The starting design was a nanobody directed at a Myb-like domain-containing protein from Onygenales fungi, whose sequence here may represent a single domain.

Target: MHGKWTAEEDIFVATLRLGTDLTWREIETEFNQRFPSATPKDLESRYNKGLKPSRHVPVDNRRISDIIDDYRHYGPPEGETSAAREILQQALSILDGFPLRRLWY

Starting nanobody: QVQLQESGGGLVQPGGSLRLSCAASGDISNIISMGWYRQAPGHQRELVAVKRLFYKPKYTESVKGRFTISRDNARKMVYLQMNSLKPEDTAVYYCNARTLSRVGGVYETYDYWGQGTQVTVSS

Predicted starting complex, target first:
Amino acid sequence: MHGKWTAEEDIFVATLRLGTDLTWREIETEFNQRFPSATPKDLESRYNKGLKPSRHVPVDNRRISDIIDDYRHYGPPEGETSAAREILQQALSILDGFPLRRLWY
Amino acid sequence: QVQLQESGGGLVQPGGSLRLSCAASGDISNIISMGWYRQAPGHQRELVAVKRLFYKPKYTESVKGRFTISRDNARKMVYLQMNSLKPEDTAVYYCNARTLSRVGGVYETYDYWGQGTQVTVSS
Repeated sequence: MHGKWTAEEDIFVATLRLGTDLTWREIETEFNQRFPSATPKDLESRYNKGLKPSRHVPVDNRRISDIIDDYRHYGPPEGETSAAREILQQALSILDGFPLRRLWY
Repeated sequence: QVQLQESGGGLVQPGGSLRLSCAASGDISNIISMGWYRQAPGHQRELVAVKRLFYKPKYTESVKGRFTISRDNARKMVYLQMNSLKPEDTAVYYCNARTLSRVGGVYETYDYWGQGTQVTVSS
């Protein structure tokens, strides 16, 4: 069982799940090169419990995954907070590492 | 709350090298970047190097090719290898960590700073 999830881990998992066609096993391979080890089940469980985007989330109550998902659907946001821009900048940098597998820009 | 502790500063001759280290402790799970800033007497604190996990390192122009930042992500450590040191590199070097925190449903960034370590480059 993976320990406490960090912001960097959450950004990484959410980005790969939402922005690439990688399988959970492939995400595990990439995750374990960079972070304390997790199983595909650990990663999927974290995603389903805390990172899967929610429908109808208010702008002032978004999680990391909601911010990424908003960008995926609507493109570069006008007036995003500096924290949301930081999340998006890191997400886009992650996707740059997967140019043949990424689903959006 | 994050605590940062620098080490590795000192006196060195021009052309010499130093390696700075910084350890983060406390609530480190929300750290999203670590880096180094410096402040010489009479100057504003300036960026030296910053490393986000997935970005290429960013450096201020005057240190490119001479300084290298690296991170140990598992330990939340950051290092600054300083080569070909010059008198103008003389400053107090501060470790920085930036966190991402959710407050009242909204993400905010916060910066934390170490106490600083003196680097002096002189003959």

All structures and binding effects came from computer modelling, and none was measured. Residues are numbered sequentially along each chain, without an antibody numbering scheme.

The binder engaged a largely helical surface with all three loops. In CDR1, S29 met target K4, T6 and A7, while I32 reached E86 and Q90. In CDR2, R52 formed a salt bridge with target E86, and L53, F54 and Y55 covered a patch including F12, F35, Q89 and I94. CDR3 ran along the target's D60–R63 loop and neighbouring hydrophobic residues, and framework R71 paired with target E8.

## Variant 1: Y107S

Y107S, in CDR3, was predicted to bind much more weakly. The tyrosine had rested against target R63, I64, I67 and I87, and with serine the complex could not be modelled reliably. The ring probably supplied hydrophobic coverage that this design depended on.

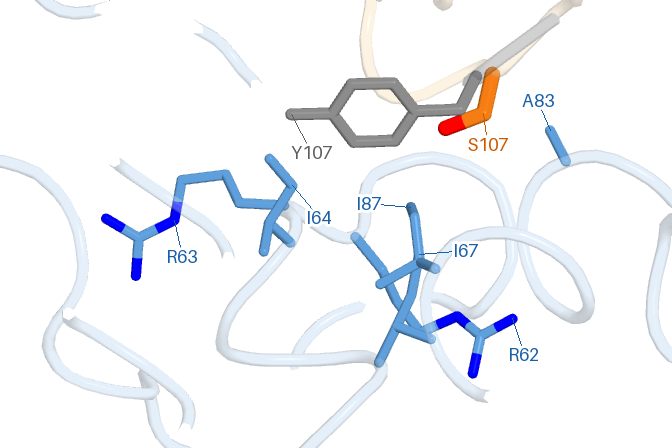
Y107S overlaid on the earlier pose near target R63, I64, I67 and I87, with the old side chain gray, the new one orange and target residues blue. Only one of the repeated predictions is pictured each time, with dashes for its possible hydrogen bonds; the description keeps to bonds found in a majority of the models.

## Variant 2: G105L

The CDR3 replacement G105L ranked worse. Glycine had only grazed target D60, N61 and R62, and the leucine variant's placement was uncertain. Such slight contacts did not explain the loss.

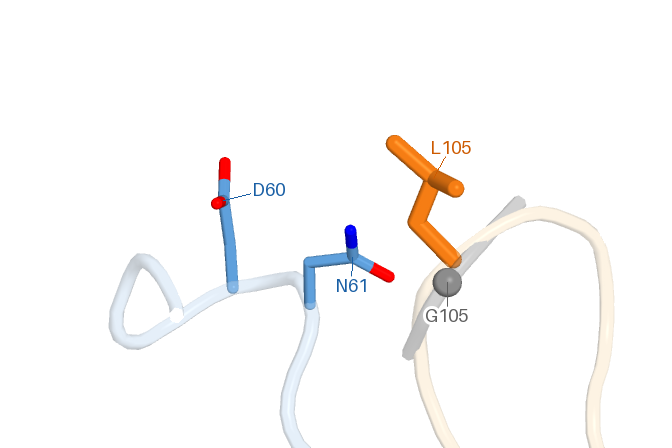
G105L beside target D60 and N61.

## Variant 3: L53F

In CDR2, L53F was predicted to be neutral. Phenylalanine kept leucine's contacts with target E8 and F35 and also reached R34. The site evidently had room for a ring, but the added surface brought no clear benefit.

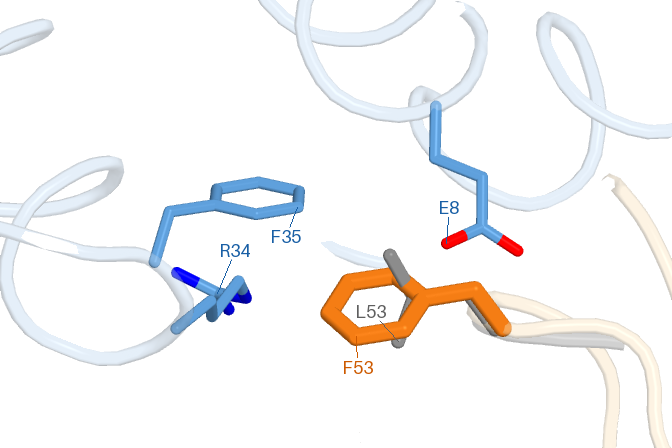
L53F with target E8, R34 and F35.

## Variant 4: I32N

I32N, in CDR1, was predicted to impair binding severely. Isoleucine had lain against target E86 while its backbone hydrogen-bonded to Q90, and asparagine left no dependable binding mode. A nonpolar side chain may have helped seat that backbone.

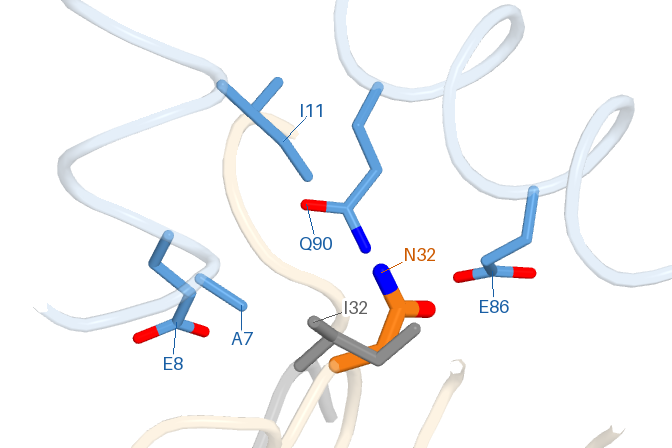
I32N overlaid on the earlier pose, with target A7, E8, I11, E86 and Q90.

## Variant 5: R102Q

Binding was predicted to weaken with R102Q in CDR3. Arginine had hydrogen-bonded to target N61 and to the backbone of N61 and R62, and had leaned on R63. The glutamine variant could not be placed with confidence, perhaps because a shorter, uncharged side chain could not sustain that network.

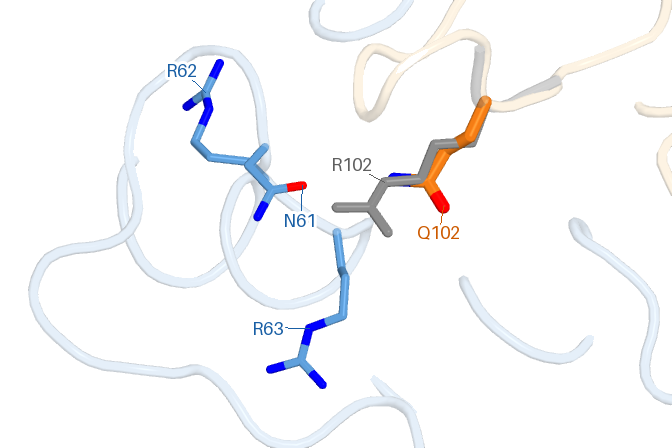
R102Q next to target N61, R62 and R63.

## Variant 6: I32T

I32T ranked worse than the running best, still the starting design. The CDR1 contacts with target E86 and Q90 again gave way to an uncertain pose. Threonine retains isoleucine's branching and some nonpolar character, which may explain why it cost less than asparagine.

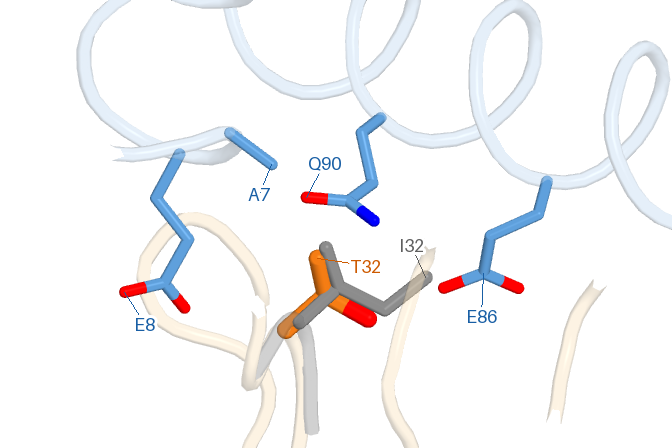
I32T with target A7, E8, E86 and Q90.

## Variant 7: N30I

The CDR1 replacement N30I was predicted to be strongly deleterious. Asparagine had made only glancing contact with target A7, yet isoleucine yielded no reliable complex. The contacts offered no explanation, although an effect on loop shape was possible.

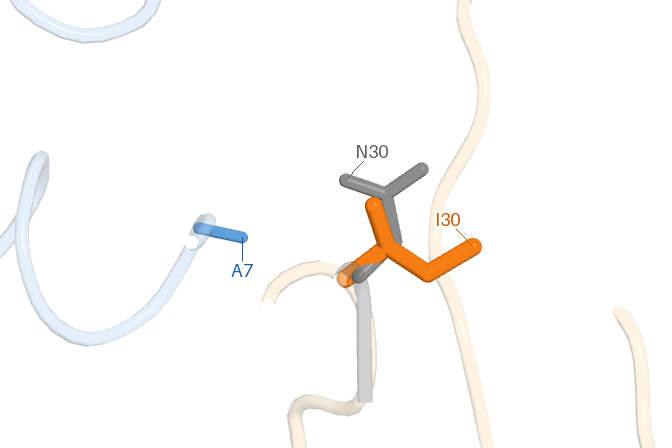
N30I overlaid on the earlier pose beside target A7.

## Variant 8: R52G and L53Y

Together, R52G and L53Y in CDR2 were predicted to improve binding, and this variant became the running best. Glycine gave up the salt bridge with target E86 and merely brushed Q90. Tyrosine retained the contacts with target E8 and F35, adding hydrogen bonds from its hydroxyl to the R34 backbone and from its own backbone to Q90. Binder F54 gained contact with target E8 and Q90, and its backbone hydrogen bond moved from S93 to Q90.

Removing arginine may have let the loop settle against Q90, while the hydroxyl offered a bond that phenylalanine could not. Neither replacement was tested alone, so the credit could not be divided.

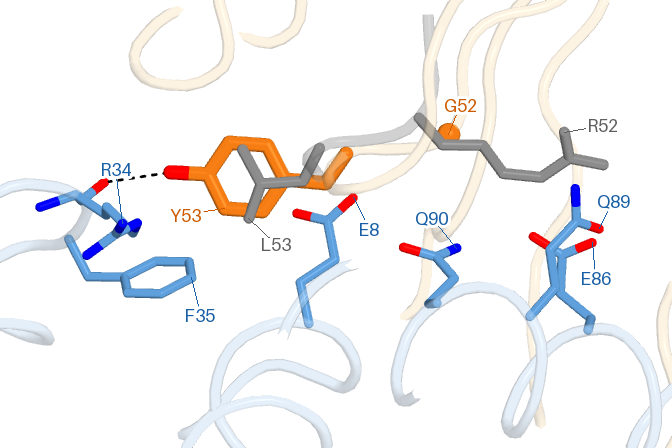
R52G and L53Y with target E8, R34, F35, E86, Q89 and Q90.

## Variant 9: Y107S

Made on the new running best, Y107S was predicted to bind more tightly and was carried forward. In this background the tyrosine had contacted target R63 and I64 but no longer I67 or I87. Serine stayed against R63 and hydrogen-bonded to the backbone of R62 and I64. Binder R102 lost its bonds to target N61, instead bonding to the W5 backbone and lying along T6 and A7.

The reversal from variant 1 suggested that, after the CDR2 changes, the ring contributed less and a small polar residue let CDR3 rearrange favorably.

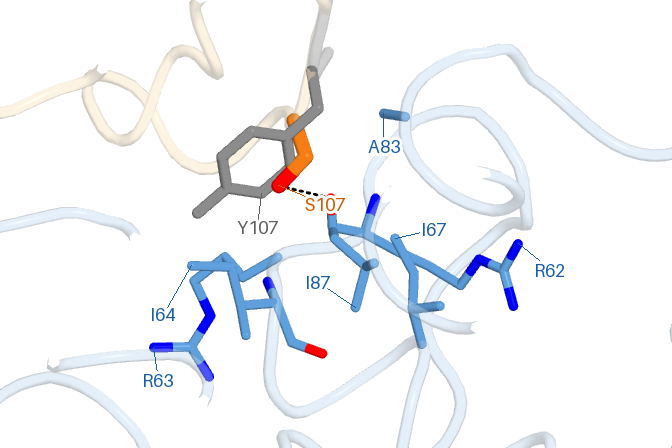
Y107S among target R62, R63, I64, I67, A83 and I87.

## Variant 10: L100I

L100I, in CDR3, ranked better and became the running best. Isoleucine preserved leucine's contacts with target I64, A83 and I87 and added A7, so branching nearer the backbone may have suited this hydrophobic patch. Further along the binder loop, the backbones of G105 and V106 gained hydrogen bonds to target N61 and R62, respectively. V106 traded contact with N61 for R63, and S107 lost its bond to the I64 backbone and its main-chain pairing with R62.

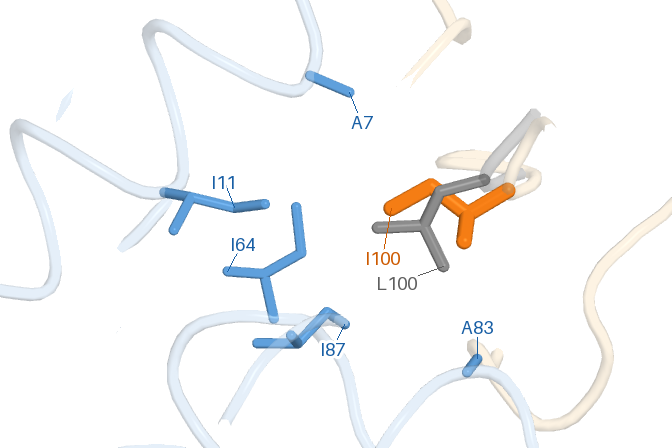
L100I with target A7, I11, I64, A83 and I87.

## Variant 11: Y55R and T109S

Combining Y55R in CDR2 with T109S in CDR3 was predicted to weaken binding greatly. Y55 had hydrogen-bonded to target E86 and lain across Q89 and Q90, while T109 had bonded to S82 and touched A83. The variant's pose was unresolved. Loss of the aromatic ring, the threonine methyl group or both could have been responsible.

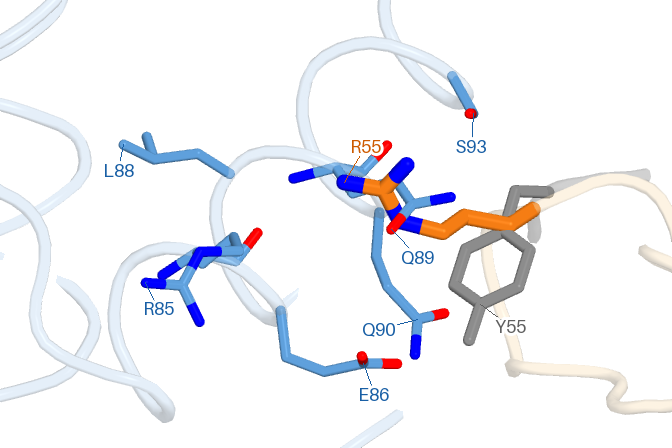
Y55R overlaid on the earlier pose near target E86, Q89, Q90 and S93.

## Variant 12: Y53W and F54P

The CDR2 pair Y53W and F54P ranked far worse. Y53 had bonded to the target's R34 backbone, and F54 had covered F12, F35 and I94. No trustworthy complex emerged. Tryptophan lacks the hydroxyl, and proline removes both the aromatic ring and the backbone NH, so either could have disrupted this patch.

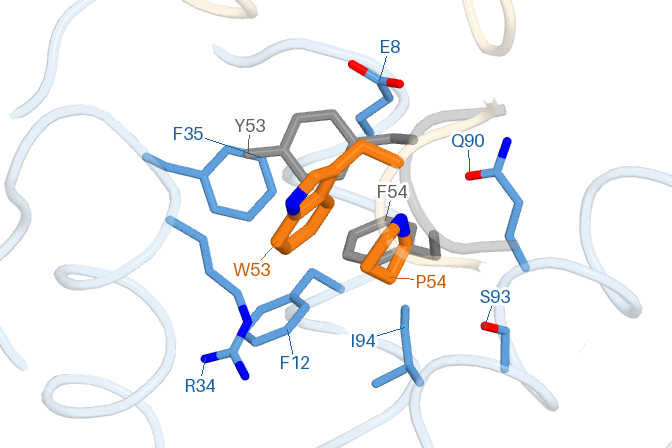
Y53W and F54P with target E8, F12, R34, F35, Q90, S93 and I94.

## Variant 13: G52E

A large drop in predicted binding followed G52E in CDR2. Glycine had sat at the edge of target Q90, whereas glutamate found no consistent partner. The binder moved, and its Y55 lost hold of target E86 and Q90. Because arginine here had paired with E86, repulsion from that residue was a plausible cause, possibly compounded by crowding.

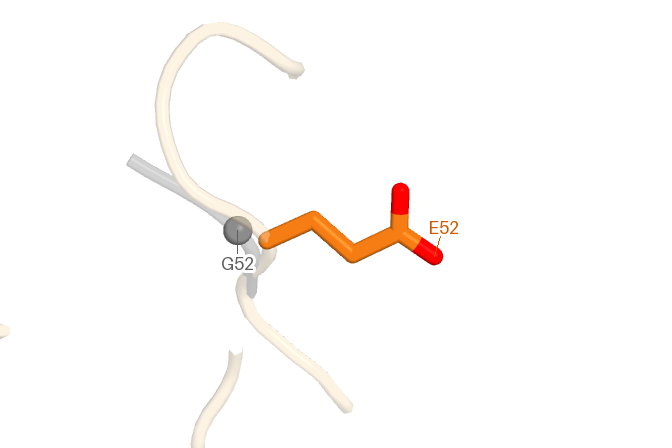
G52E with the earlier binder overlaid on the new pose and no target residue near enough to draw.

## Variant 14: Y53D

Y53D, also in CDR2, was predicted to be highly deleterious. Aspartate kept the backbone hydrogen bond to target Q90 but lost F35 and R34 and placed a negative charge beside E8. Binder F54 also lost its bond to Q90. Charge repulsion and reduced hydrophobic contact probably both contributed.

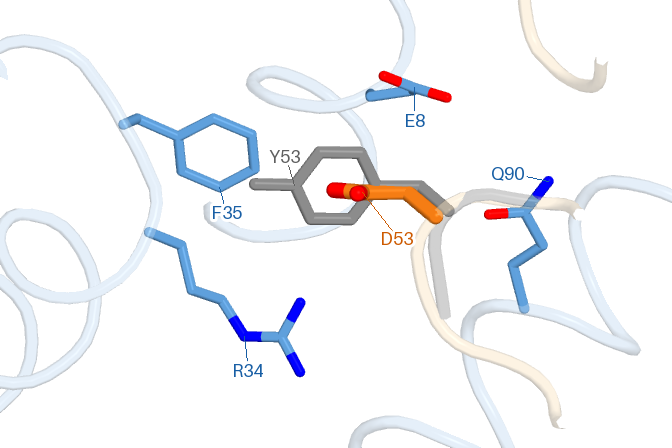
Y53D with target E8, R34, F35 and Q90.

## Variant 15: E108V

In CDR3, E108V was predicted to impair binding sharply. Glutamate had hydrogen-bonded to target S82, whereas valine only skimmed A83. Binder I100 lost contact with target A7 and I64, and R102 lost its bond to W5. New contacts from binder I32 to target A7, E8 and I11 did not compensate, suggesting that the S82 bond had helped position CDR3.

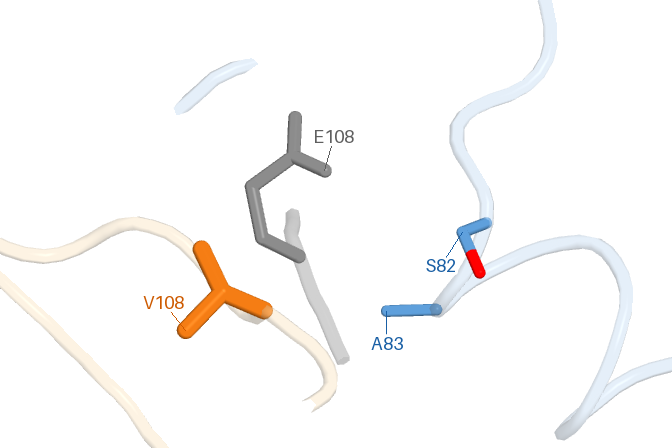
E108V beside target S82 and A83.

## Variant 16: I31P and R102T

With I31P in CDR1 and R102T in CDR3, the design ranked worse. I31 had lightly touched target A7 and E8, and proline made no lasting contact. R102, though near the positively charged target R46, had formed a salt bridge with D10 and bonded to the W5 and T6 backbone. Threonine retained only contact with I64.

The binder shifted, its I32 gaining contacts while its D27 and S29 lost their hold on target K4. Losing arginine was a plausible cause, as in variant 5, but proline's effect could not be separated.

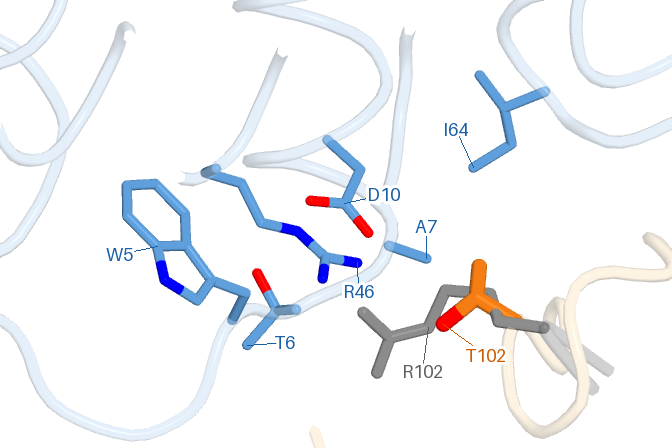
R102T with target W5, T6, A7, D10, R46 and I64.

## Variant 17: G105Y

G105Y, in CDR3, left predicted binding essentially unchanged and was not retained. Tyrosine lay against target D60, N61 and R62 in place of glycine's backbone hydrogen bond to N61, apparently an even trade. Bulk was therefore tolerated here, and leucine's earlier penalty may have reflected its shape or the different background.

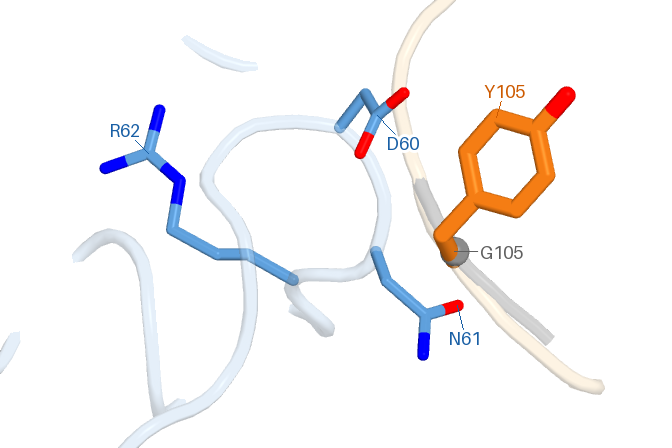
G105Y with target D60, N61 and R62.

## Variant 18: S29L and Y55N

S29L in CDR1, combined with Y55N in CDR2, was predicted to bind far more weakly. S29 had fitted against target K4 and T6 and paired backbones with A7, while Y55 had engaged E86, Q89 and Q90. The variant could not be positioned reliably. Leucine may have crowded its site and asparagine may have lacked tyrosine's reach, but their effects were not isolated.

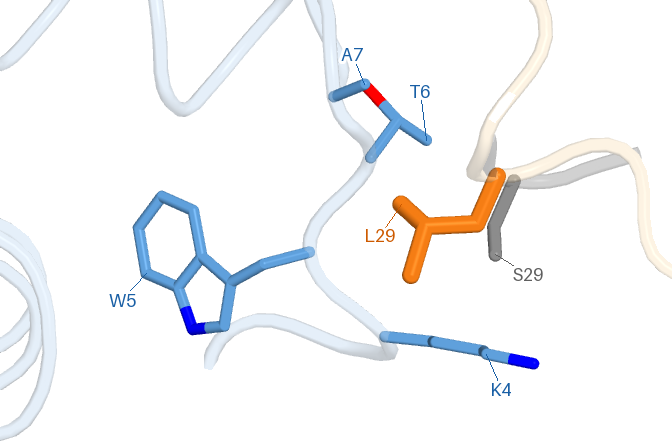
S29L overlaid on the earlier pose near target K4, W5, T6 and A7.

## Final design and target preferences

The best design overall was variant 10, carrying R52G, L53Y, L100I and Y107S. It ranked far better than the start, and its interface was predicted with confidence.

Final nanobody: QVQLQESGGGLVQPGGSLRLSCAASGDISNIISMGWYRQAPGHQRELVAVKGYFYKPKYTESVKGRFTISRDNARKMVYLQMNSLKPEDTAVYYCNARTISRVGGVSETYDYWGQGTQVTVSS

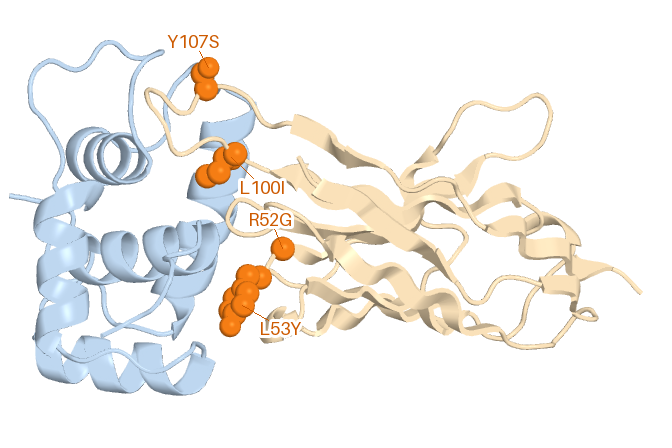
The final complex, with the target pale blue, the binder pale orange and side chains differing from the start shown as orange spheres.

In CDR2, the predictions favored glycine at 52 together with tyrosine at 53, which reached the target's R34 backbone. F54 covered target F12, F35 and I94, and Y55 engaged E86, although replacements at these two positions were tested only in pairs. Target Q90 anchored the backbones of binder residues 32, 53 and 54. In CDR1, hydrophobic I32 was preferred, and D27 and S29 held the target's K4–A7 segment. Framework R71 and K76 complemented target E8.

In CDR3, the predictions favored isoleucine at 100 against target A7, I64, A83 and I87, arginine at 102 near D10, and hydrogen bonding from E108 and T109 to S82. Serine at 107, which finally rested against target T81, was favored only after the CDR2 changes.

The predictions disfavored acidic residues at binder positions 52 and 53, polar residues at 32, shorter uncharged residues at 102, isoleucine at 30 and valine at 108. Added bulk alone, at 53 or 105, brought no predicted gain.